# Tuning a nanobody against an XRE-family helix-turn-helix domain

One histidine stands out on this site, projecting from a helix amid aliphatic side chains and a scattering of acidic ones. The target is a transcriptional regulator with an XRE-family HTH domain from Streptosporangiaceae, and the sequence may represent just one domain. The binder is a 113-residue nanobody. Every structure and outcome here comes from computational prediction, with no binding measured.

Target: MTTRQVVAPGRLNQNPKAVRRQRLIAGLSQKALAEKAGVSANHMCNIERGHRSASVEMLHRIATALECDIEGLLAE

Starting nanobody: DVQLVESGGGLVQPGGSLRLSCAASESFFSGKAAAWYRQGPGEQRELVAVITSSGKTYYADSVKGRFTISRDNAKNMVYLLMSNLRPEDTAVYYCNRNNQPPWGQGTQVTVSS

Modelled complex:
């Protein structure tokens, strides 16, 4: 089994467009956000493109780095 | 100012259960996700569980299957039912919307033989 034990596209914890929107509001590049949240830049890119699901712990770190409410990043 | 009051903690043996409550003043949680965090001795505060305004729930891997977060939007209350408690669950537990001020005093949970 590969390290891709994450939710497939369509079962994401995050709303990818909302993550991107909140990042742009915060004025951060994907690299800067990734560094601040403690995730790889490639992982951050895949989260925003909807190619990889973020764990709730990771979304919490991202929300903290963005200084936004985590609900604004979660899928509904 | 917003006030957050956590309660329901205590001393419990491994395998035991506790139900934490969080009362928030005003409409602190209205339209927002609510969350429980915990901070163990000498550790950083970590996320435990999240519940959205619509009731979807998310859990840290360390508590999944053992803890249940819930909310009562009419009362502006958030709850955490903790089952099958382990010594590593020992911490001060806090409720909030995100990992930023304001913070309540928290409620101590101690799991010890």
């Amino acid at each position: 089994m590969t390290t891709r034990q994450v939710v497939a596209p369509g079962r994401l914890n995050q709303n990818p467009k909302a993550v991107r929107r909140q990042r742009l509001i915060a004025g951060l590049s994907q690299k800067a956000l990734a560094e601040k949240a403690g995730v790889s830049a490639n992982h951050m890119c895949n989260i925003e493109r909807g190619h990889r699901s973020a764990s709730v712990e990771m979304l919490h770190r991202i929300a903290t780095a963005l200084e936004c409410d985590i609900e604004g990043l979660l899928a509904e | 100012d917003v006030q957050l009051v956590e309660s329901g903690g205590g001393l419990v043996q491994p395998g035991g259960s506790l139900r934490l409550s969080c009362a928030a003043s005003e409409s602190f949680f209205s339209g927002k996700a609510a969350a429980w965090y915990r901070q163990g001795p000498g550790e950083q505060r970590e996320l435990v569980a999240v519940i959205t305004s619509s009731g979807k729930t998310y859990y840290a891997d360390s508590v999944k299957g053992r803890f249940t977060i819930s909310r009562d939007n009419a009362k502006n209350m958030v709850y955490l039912l903790m089952s099958n408690l382990r010594p590593e669950d020992t911490a001060v537990y806090y409720c909030n919307r995100n990992n930023q001020p304001p913070w309540g005093q928290g409620t101590q949970v101690t799991v010890s033989s």

Numbering runs sequentially along each chain and follows no antibody scheme. Initially, the nanobody's framework residues Tyr37 and Leu47 rest against that histidine, the target's His60. CDR1 lies by the target's Asp69 and Glu71, while CDR2 reaches from Val56 to the C-terminal Glu76. All swaps are in the nanobody, and each step is compared with the best design so far.

## CDR2 and the loops beside it

Step 1 is Thr52Glu + Tyr58Lys. In CDR2, Thr52 grazes the target's Glu71, Leu74 and Glu76, and Tyr58 lies against its Asn13, Val56 and Leu74. Predicted binding is much weaker, and no reliable pose emerges. A carboxylate near glutamates and a charge beside hydrophobic residues are both plausible causes.

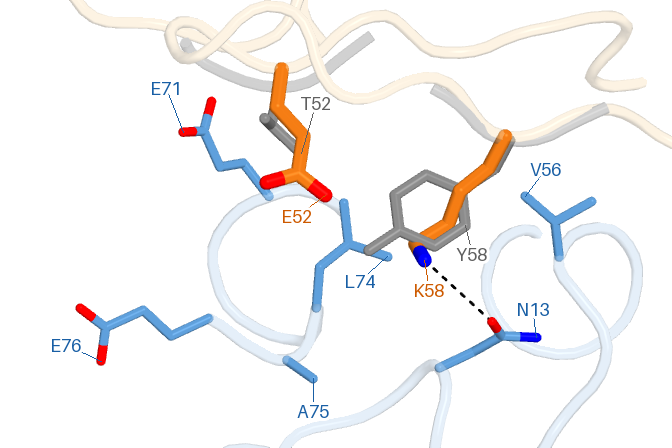
Tyr58Lys and Thr52Glu near the target's Asn13, Val56, Glu71 and Leu74, with old side chains gray, new ones orange and target residues blue. Only one of the repeated predictions is pictured each time, with dashes for its possible hydrogen bonds; only those that persist from model to model count as bonds in the text.

Step 2 is Lys56Arg, replacing a CDR2 lysine that hydrogen-bonds to the backbone of the target's Glu76. Predicted binding is essentially unchanged. The arginine contacts Glu76 and bonds to its backbone and that of Ala75, but it also approaches the target's Arg11, where repulsion may offset any gain.

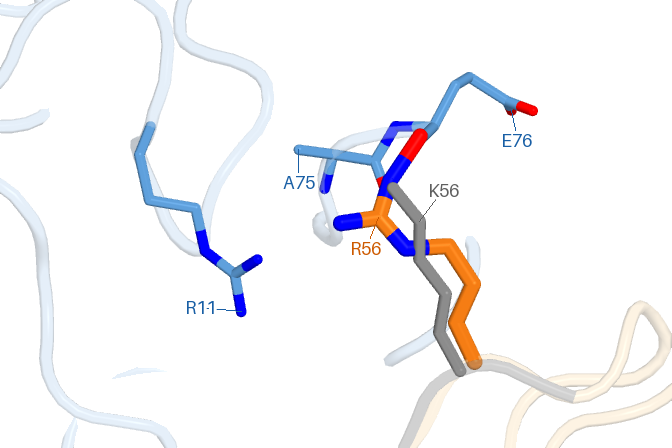
Lys56Arg with the target's Arg11, Ala75 and Glu76.

Step 3, Gln100Ser, shortens a CDR3 residue that only brushes the target's Thr64 and Glu67. The swap is computed to be neutral. Serine makes no lasting contact, suggesting that the glutamine contributes little here.

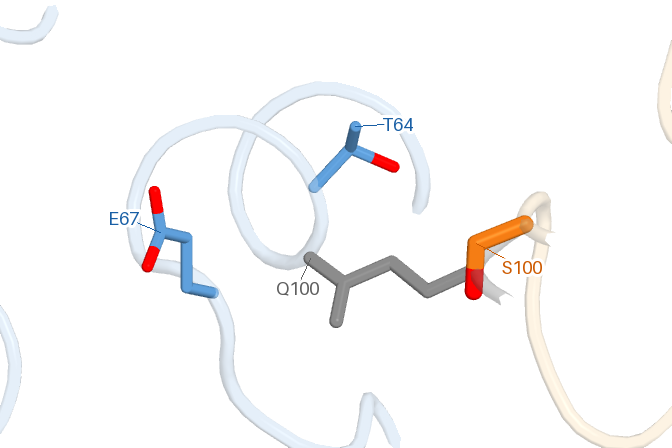
Gln100Ser beside the target's Thr64 and Glu67.

Step 4 combines Lys32Asn + Asn99Leu. Lys32 in CDR1 leans on the target's Asp69, and Asn99 in CDR3 on its His60. The result is about as good a predicted binder as before. Leu99 keeps the histidine contact, Asn32 skims Asp69 and Glu71, and the nanobody's Asp61 loses its contact with the target's Glu57. Neither swap is kept.

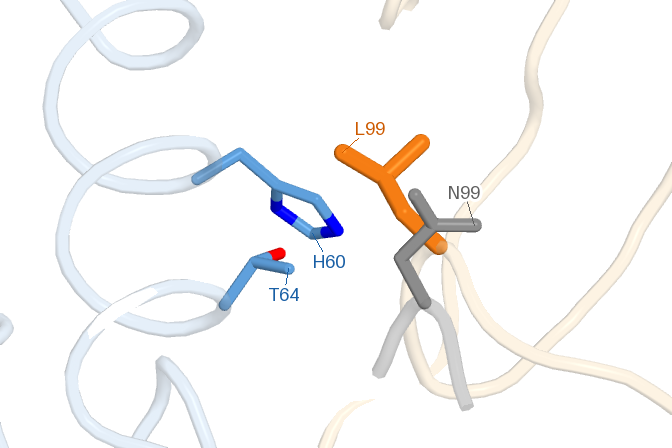
Asn99Leu with the target's His60 and Thr64.

Step 5 is Lys32Gly + Lys56Ile + Gln100Asp, replacing the residues that meet the target's Asp69, its Glu76 backbone and, lightly, its Thr64 and Glu67. The combination is predicted to impair binding, and its placement on the target is uncertain. Removing two positive charges and adding a negative one probably suits this acidic surface poorly.

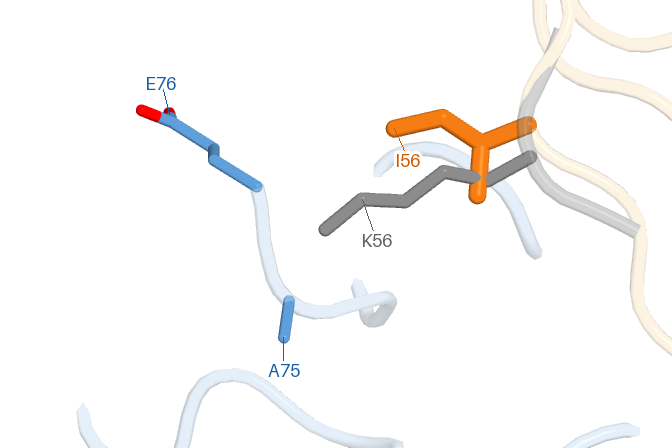
Lys56Ile near the target's Ala75 and Glu76.

Step 6 pairs Val50Ala + Ser54Thr in CDR2. Val50 sits against the target's Val56 and Ile70, and Ser54 hydrogen-bonds to its Glu76. This is computed to be strongly unfavorable, with no dependable docking. Alanine may leave a hydrophobic gap, or threonine's methyl may crowd the loop. The starting sequence remains the best design so far.

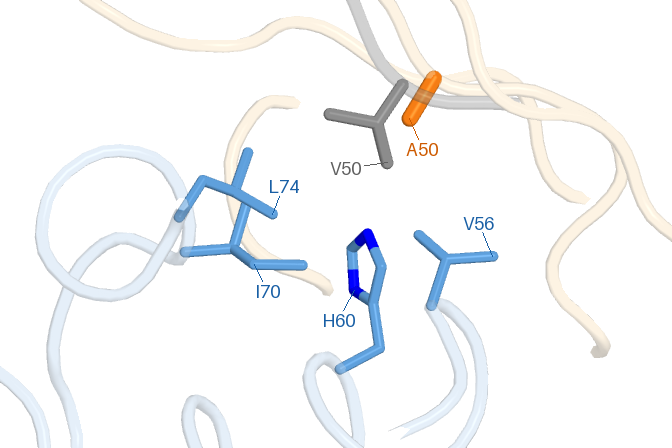
Val50Ala among the target's Val56, His60, Ile70 and Leu74.

## The Val56–Leu74 patch and the Asp69 edge

Step 7 is Ala33Ser + Tyr58Leu + Asn99Leu. Ala33 in CDR1 touches the target's Glu71 and bonds to it through the backbone, Tyr58 covers its Asn13, Val56 and Leu74, and Asn99 meets its His60. Predicted binding is much stronger, and all three swaps carry forward.

Ser33 now hydrogen-bonds to Asp69 through both backbone and side chain, Leu58 rests on Val56 and Leu74, and Leu99 stays with His60. The nanobody's Thr52 and Ser54 gain hydrogen bonds to Glu71, while its Asp61 leaves the like-charged Glu57. The binder seems to have settled differently, with more hydroxyls serving the target's carboxylates, though this step cannot apportion the credit.

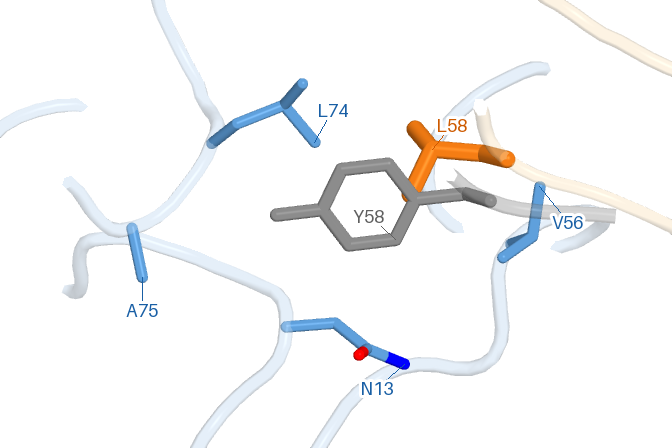
Tyr58Leu against the target's Asn13, Val56 and Leu74.

Step 8, Leu58Tyr, restores the ring where leucine contacts the target's Val56 and Leu74. This variant is a poorer predicted binder. Tyrosine reaches the same residues, but the bonds from Thr52 and Ser54 to Glu71 disappear. The bulkier ring may hold CDR2 out of position, so Leu58 probably supplies part of the preceding gain.

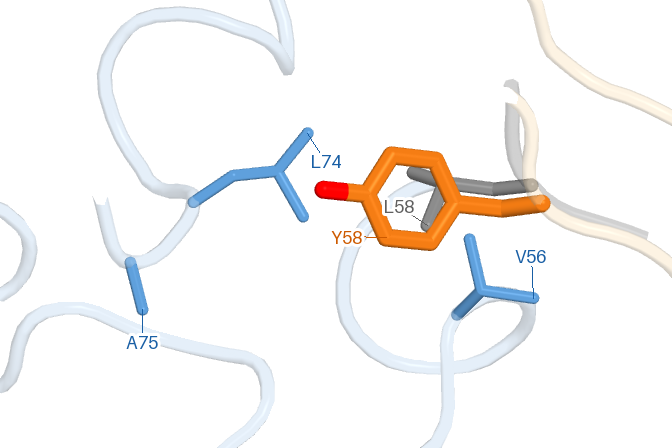
Leu58Tyr with the target's Val56, Leu74 and Ala75.

Step 9 is Lys32Arg, at a lysine that now only grazes the target's Asp69. Predicted binding hardly moves. Arginine's contact is just as faint, consistent with a peripheral position.

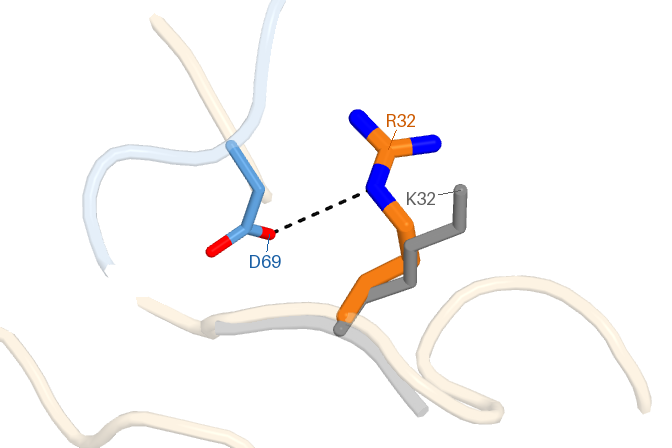
Lys32Arg next to the target's Asp69.

Step 10, Ser33Glu, replaces the serine bonded to the target's Asp69. The effect is computed to be neutral, so serine stays. Glutamate lies along Asp69 and Ile70 and bonds to the Ile70 backbone, while the nanobody's Ser53 loses its bonds to Glu71. The new contacts may compensate for that loss and for the nearby negative charge of Asp69.

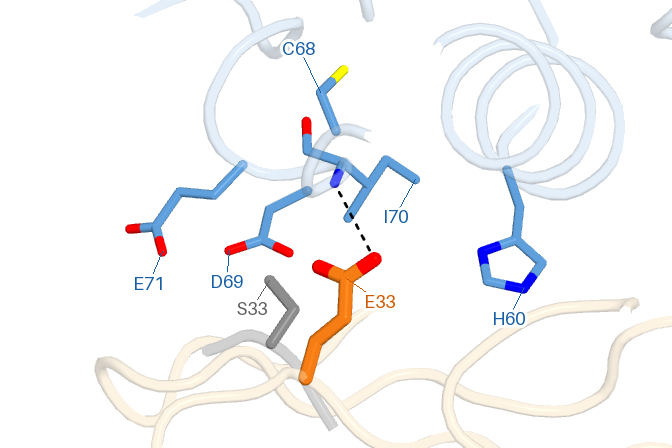
Ser33Glu near the target's Asp69, Ile70 and Glu71.

## The target's C-terminal tail and Asn13

Step 11 is Lys56Arg on the current background, where the lysine bonds to the backbone of the target's Ala75. The swap is predicted to improve binding and is kept. Arginine preserves that bond and adds contact with Leu74, without the close approach to Arg11 seen in step 2. The shifted interface may explain why the same swap fares differently.

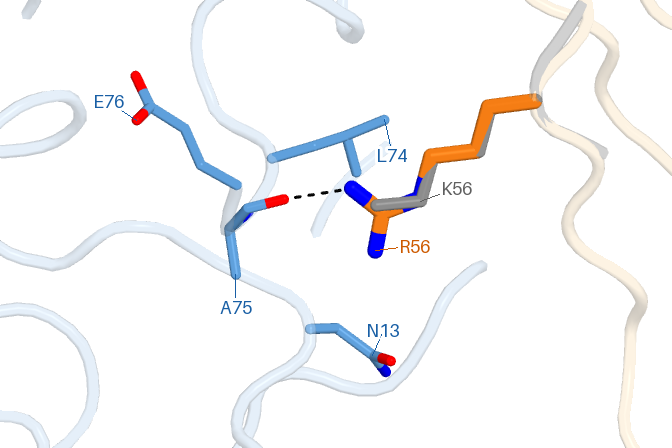
Lys56Arg alongside the target's Leu74, Ala75 and Glu76.

Step 12 is Thr57Ala + Leu58Tyr + Leu99Asp. Thr57 has no persistent target contact, Leu58 touches the target's Val56 and Leu74, and Leu99 touches its His60. Predicted binding is far weaker. Ala57 stays out of contact, Asp99 still meets His60, and Tyr58 also reaches Asn13. Thr52 and Ser54 again lose their bonds to Glu71, and Arg56 comes away from Leu74. The echo of step 8 implicates tyrosine, and an aspartate near acidic residues may add to the cost.

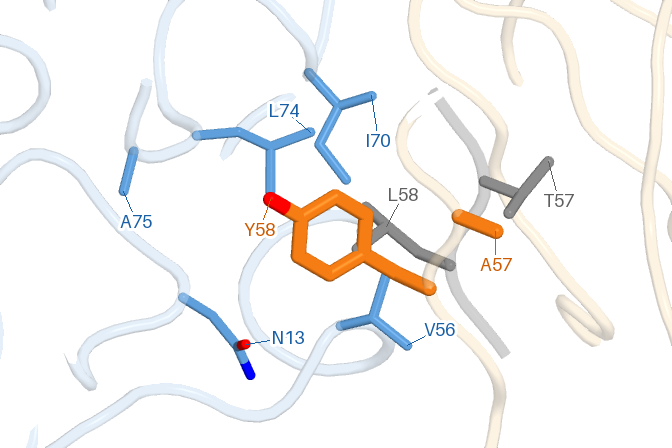
Leu58Tyr and Thr57Ala with the target's Asn13, Val56, Ile70 and Leu74.

Step 13 is Leu58Gln + Gln100Pro, changing the leucine on the target's Val56 and Leu74 and a glutamine that skims its Thr64. The pair is computed to be favorable, and both swaps are retained.

Gln58 stays against Val56 and hydrogen-bonds to Asn13, though Thr52 gives up its bond to Glu71. Pro100 has no stable target contact, but CDR3 rearranges: Asn98 bonds to the target's His60 and Cys68 backbone, and Leu99 leaves His60 for Thr64, Glu67 and Cys68. Glutamine may suit the patch's polar rim and proline may shape the loop, but neither is tested alone.

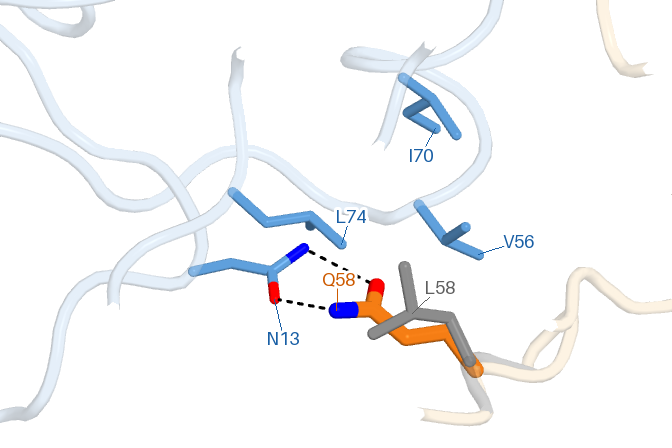
Leu58Gln among the target's Asn13, Val56, Ile70 and Leu74.

## Around Asp69 and Glu71

Step 14 is Ser33Tyr + Ser54Ile + Leu99Val. The serines bond to the target's Asp69 and Glu71 respectively, and Leu99 lies against its Thr64, Glu67 and Cys68. This is a far poorer predicted binder, with no trustworthy pose. Larger side chains in place of both serines could disrupt the hydrogen bonding, and valine has less reach than leucine.

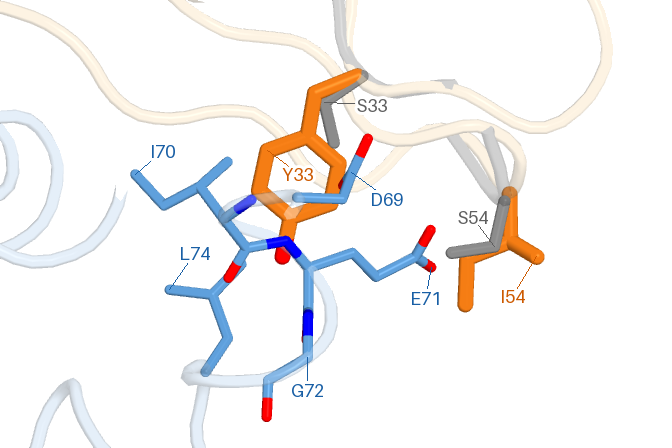
Ser33Tyr and Ser54Ile, overlaid on the earlier design's pose, near the target's Asp69, Ile70 and Glu71.

Step 15 tests Ser33Phe alone, again replacing the partner of the target's Asp69. It is predicted to impair binding severely, and the model cannot place the nanobody with confidence. Since flexible glutamate was tolerated earlier, a rigid, nonpolar ring is a likelier problem than the missing serine hydroxyl alone.

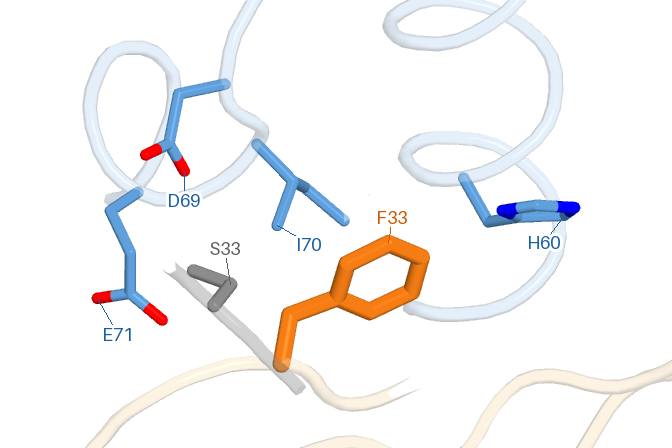
Ser33Phe with the target's His60, Asp69, Ile70 and Glu71.

Step 16 is Ser54Ala + Arg56Asn + Leu99Thr. Ser54 bonds to the target's Glu71, Arg56 engages its Leu74 and Ala75, and Leu99 spans its Thr64, Glu67 and Cys68. The set is computed to be highly unfavorable. Ala54 bonds to Glu71 through its backbone, but Asn56 loses hold of the target, Thr99 merely brushes Cys68, and Gln58 loses its bond to Asn13. The shorter side chains probably cannot span the gaps.

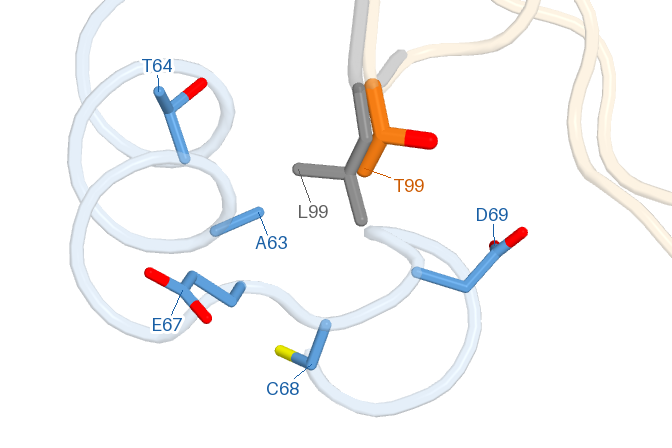
Leu99Thr near the target's Thr64, Glu67 and Cys68.

Step 17 is Ser54His + Arg56Lys, altering the serine bonded to the target's Glu71 and the arginine at its Leu74 and Ala75. Predicted binding is much weaker. His54 still bonds to Glu71, but Lys56 shifts to Glu76, and the bond from Gln58 to Asn13 is again lost. Losing arginine fits step 11, and histidine's bulk may further displace CDR2.

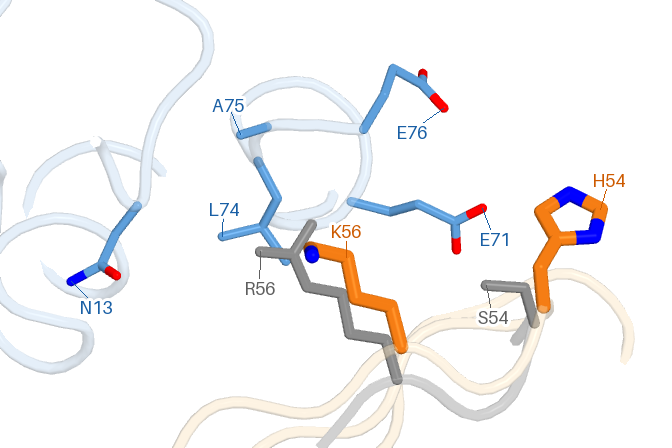
Arg56Lys and Ser54His with the target's Asn13, Glu71, Leu74, Ala75 and Glu76.

## What the predictions favor

The best design overall comes from step 13 and carries Ala33Ser + Lys56Arg + Tyr58Gln + Asn99Leu + Gln100Pro. It is a far better predicted binder than the start, with a confidently modelled interface.

Final nanobody: DVQLVESGGGLVQPGGSLRLSCAASESFFSGKSAAWYRQGPGEQRELVAVITSSGRTQYADSVKGRFTISRDNAKNMVYLLMSNLRPEDTAVYYCNRNLPPPWGQGTQVTVSS

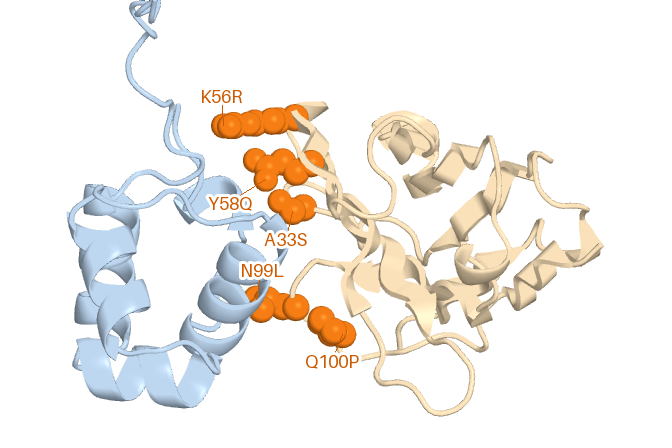
The final complex, with the target pale blue, the binder pale orange and side chains that differ from the start as orange spheres.

The predictions favor small hydrogen-bond donors facing the target's acidic residues: Ser33 at Asp69, and Ser53 and Ser54 at Glu71. The target's Val56 and His60 are covered by the nanobody's Tyr37, Leu47 and Val50. In CDR3, Asn98 bonds to His60 and the target's backbone, while Leu99, next to Pro100, supplies a hydrophobic contact by Cys68. Along the target's tail, the predictions favor arginine at binder position 56, which reaches both Leu74 and the Ala75 backbone. At 58 they prefer leucine to tyrosine, with glutamine reaching Asn13 in the best design.

Avoid aromatic rings at binder positions 33 and 58. Be wary of replacing Ser54, shortening residues 50, 56 or 99, or making the binder more acidic, although those warnings rest largely on combined swaps. Position 32 appears tolerant.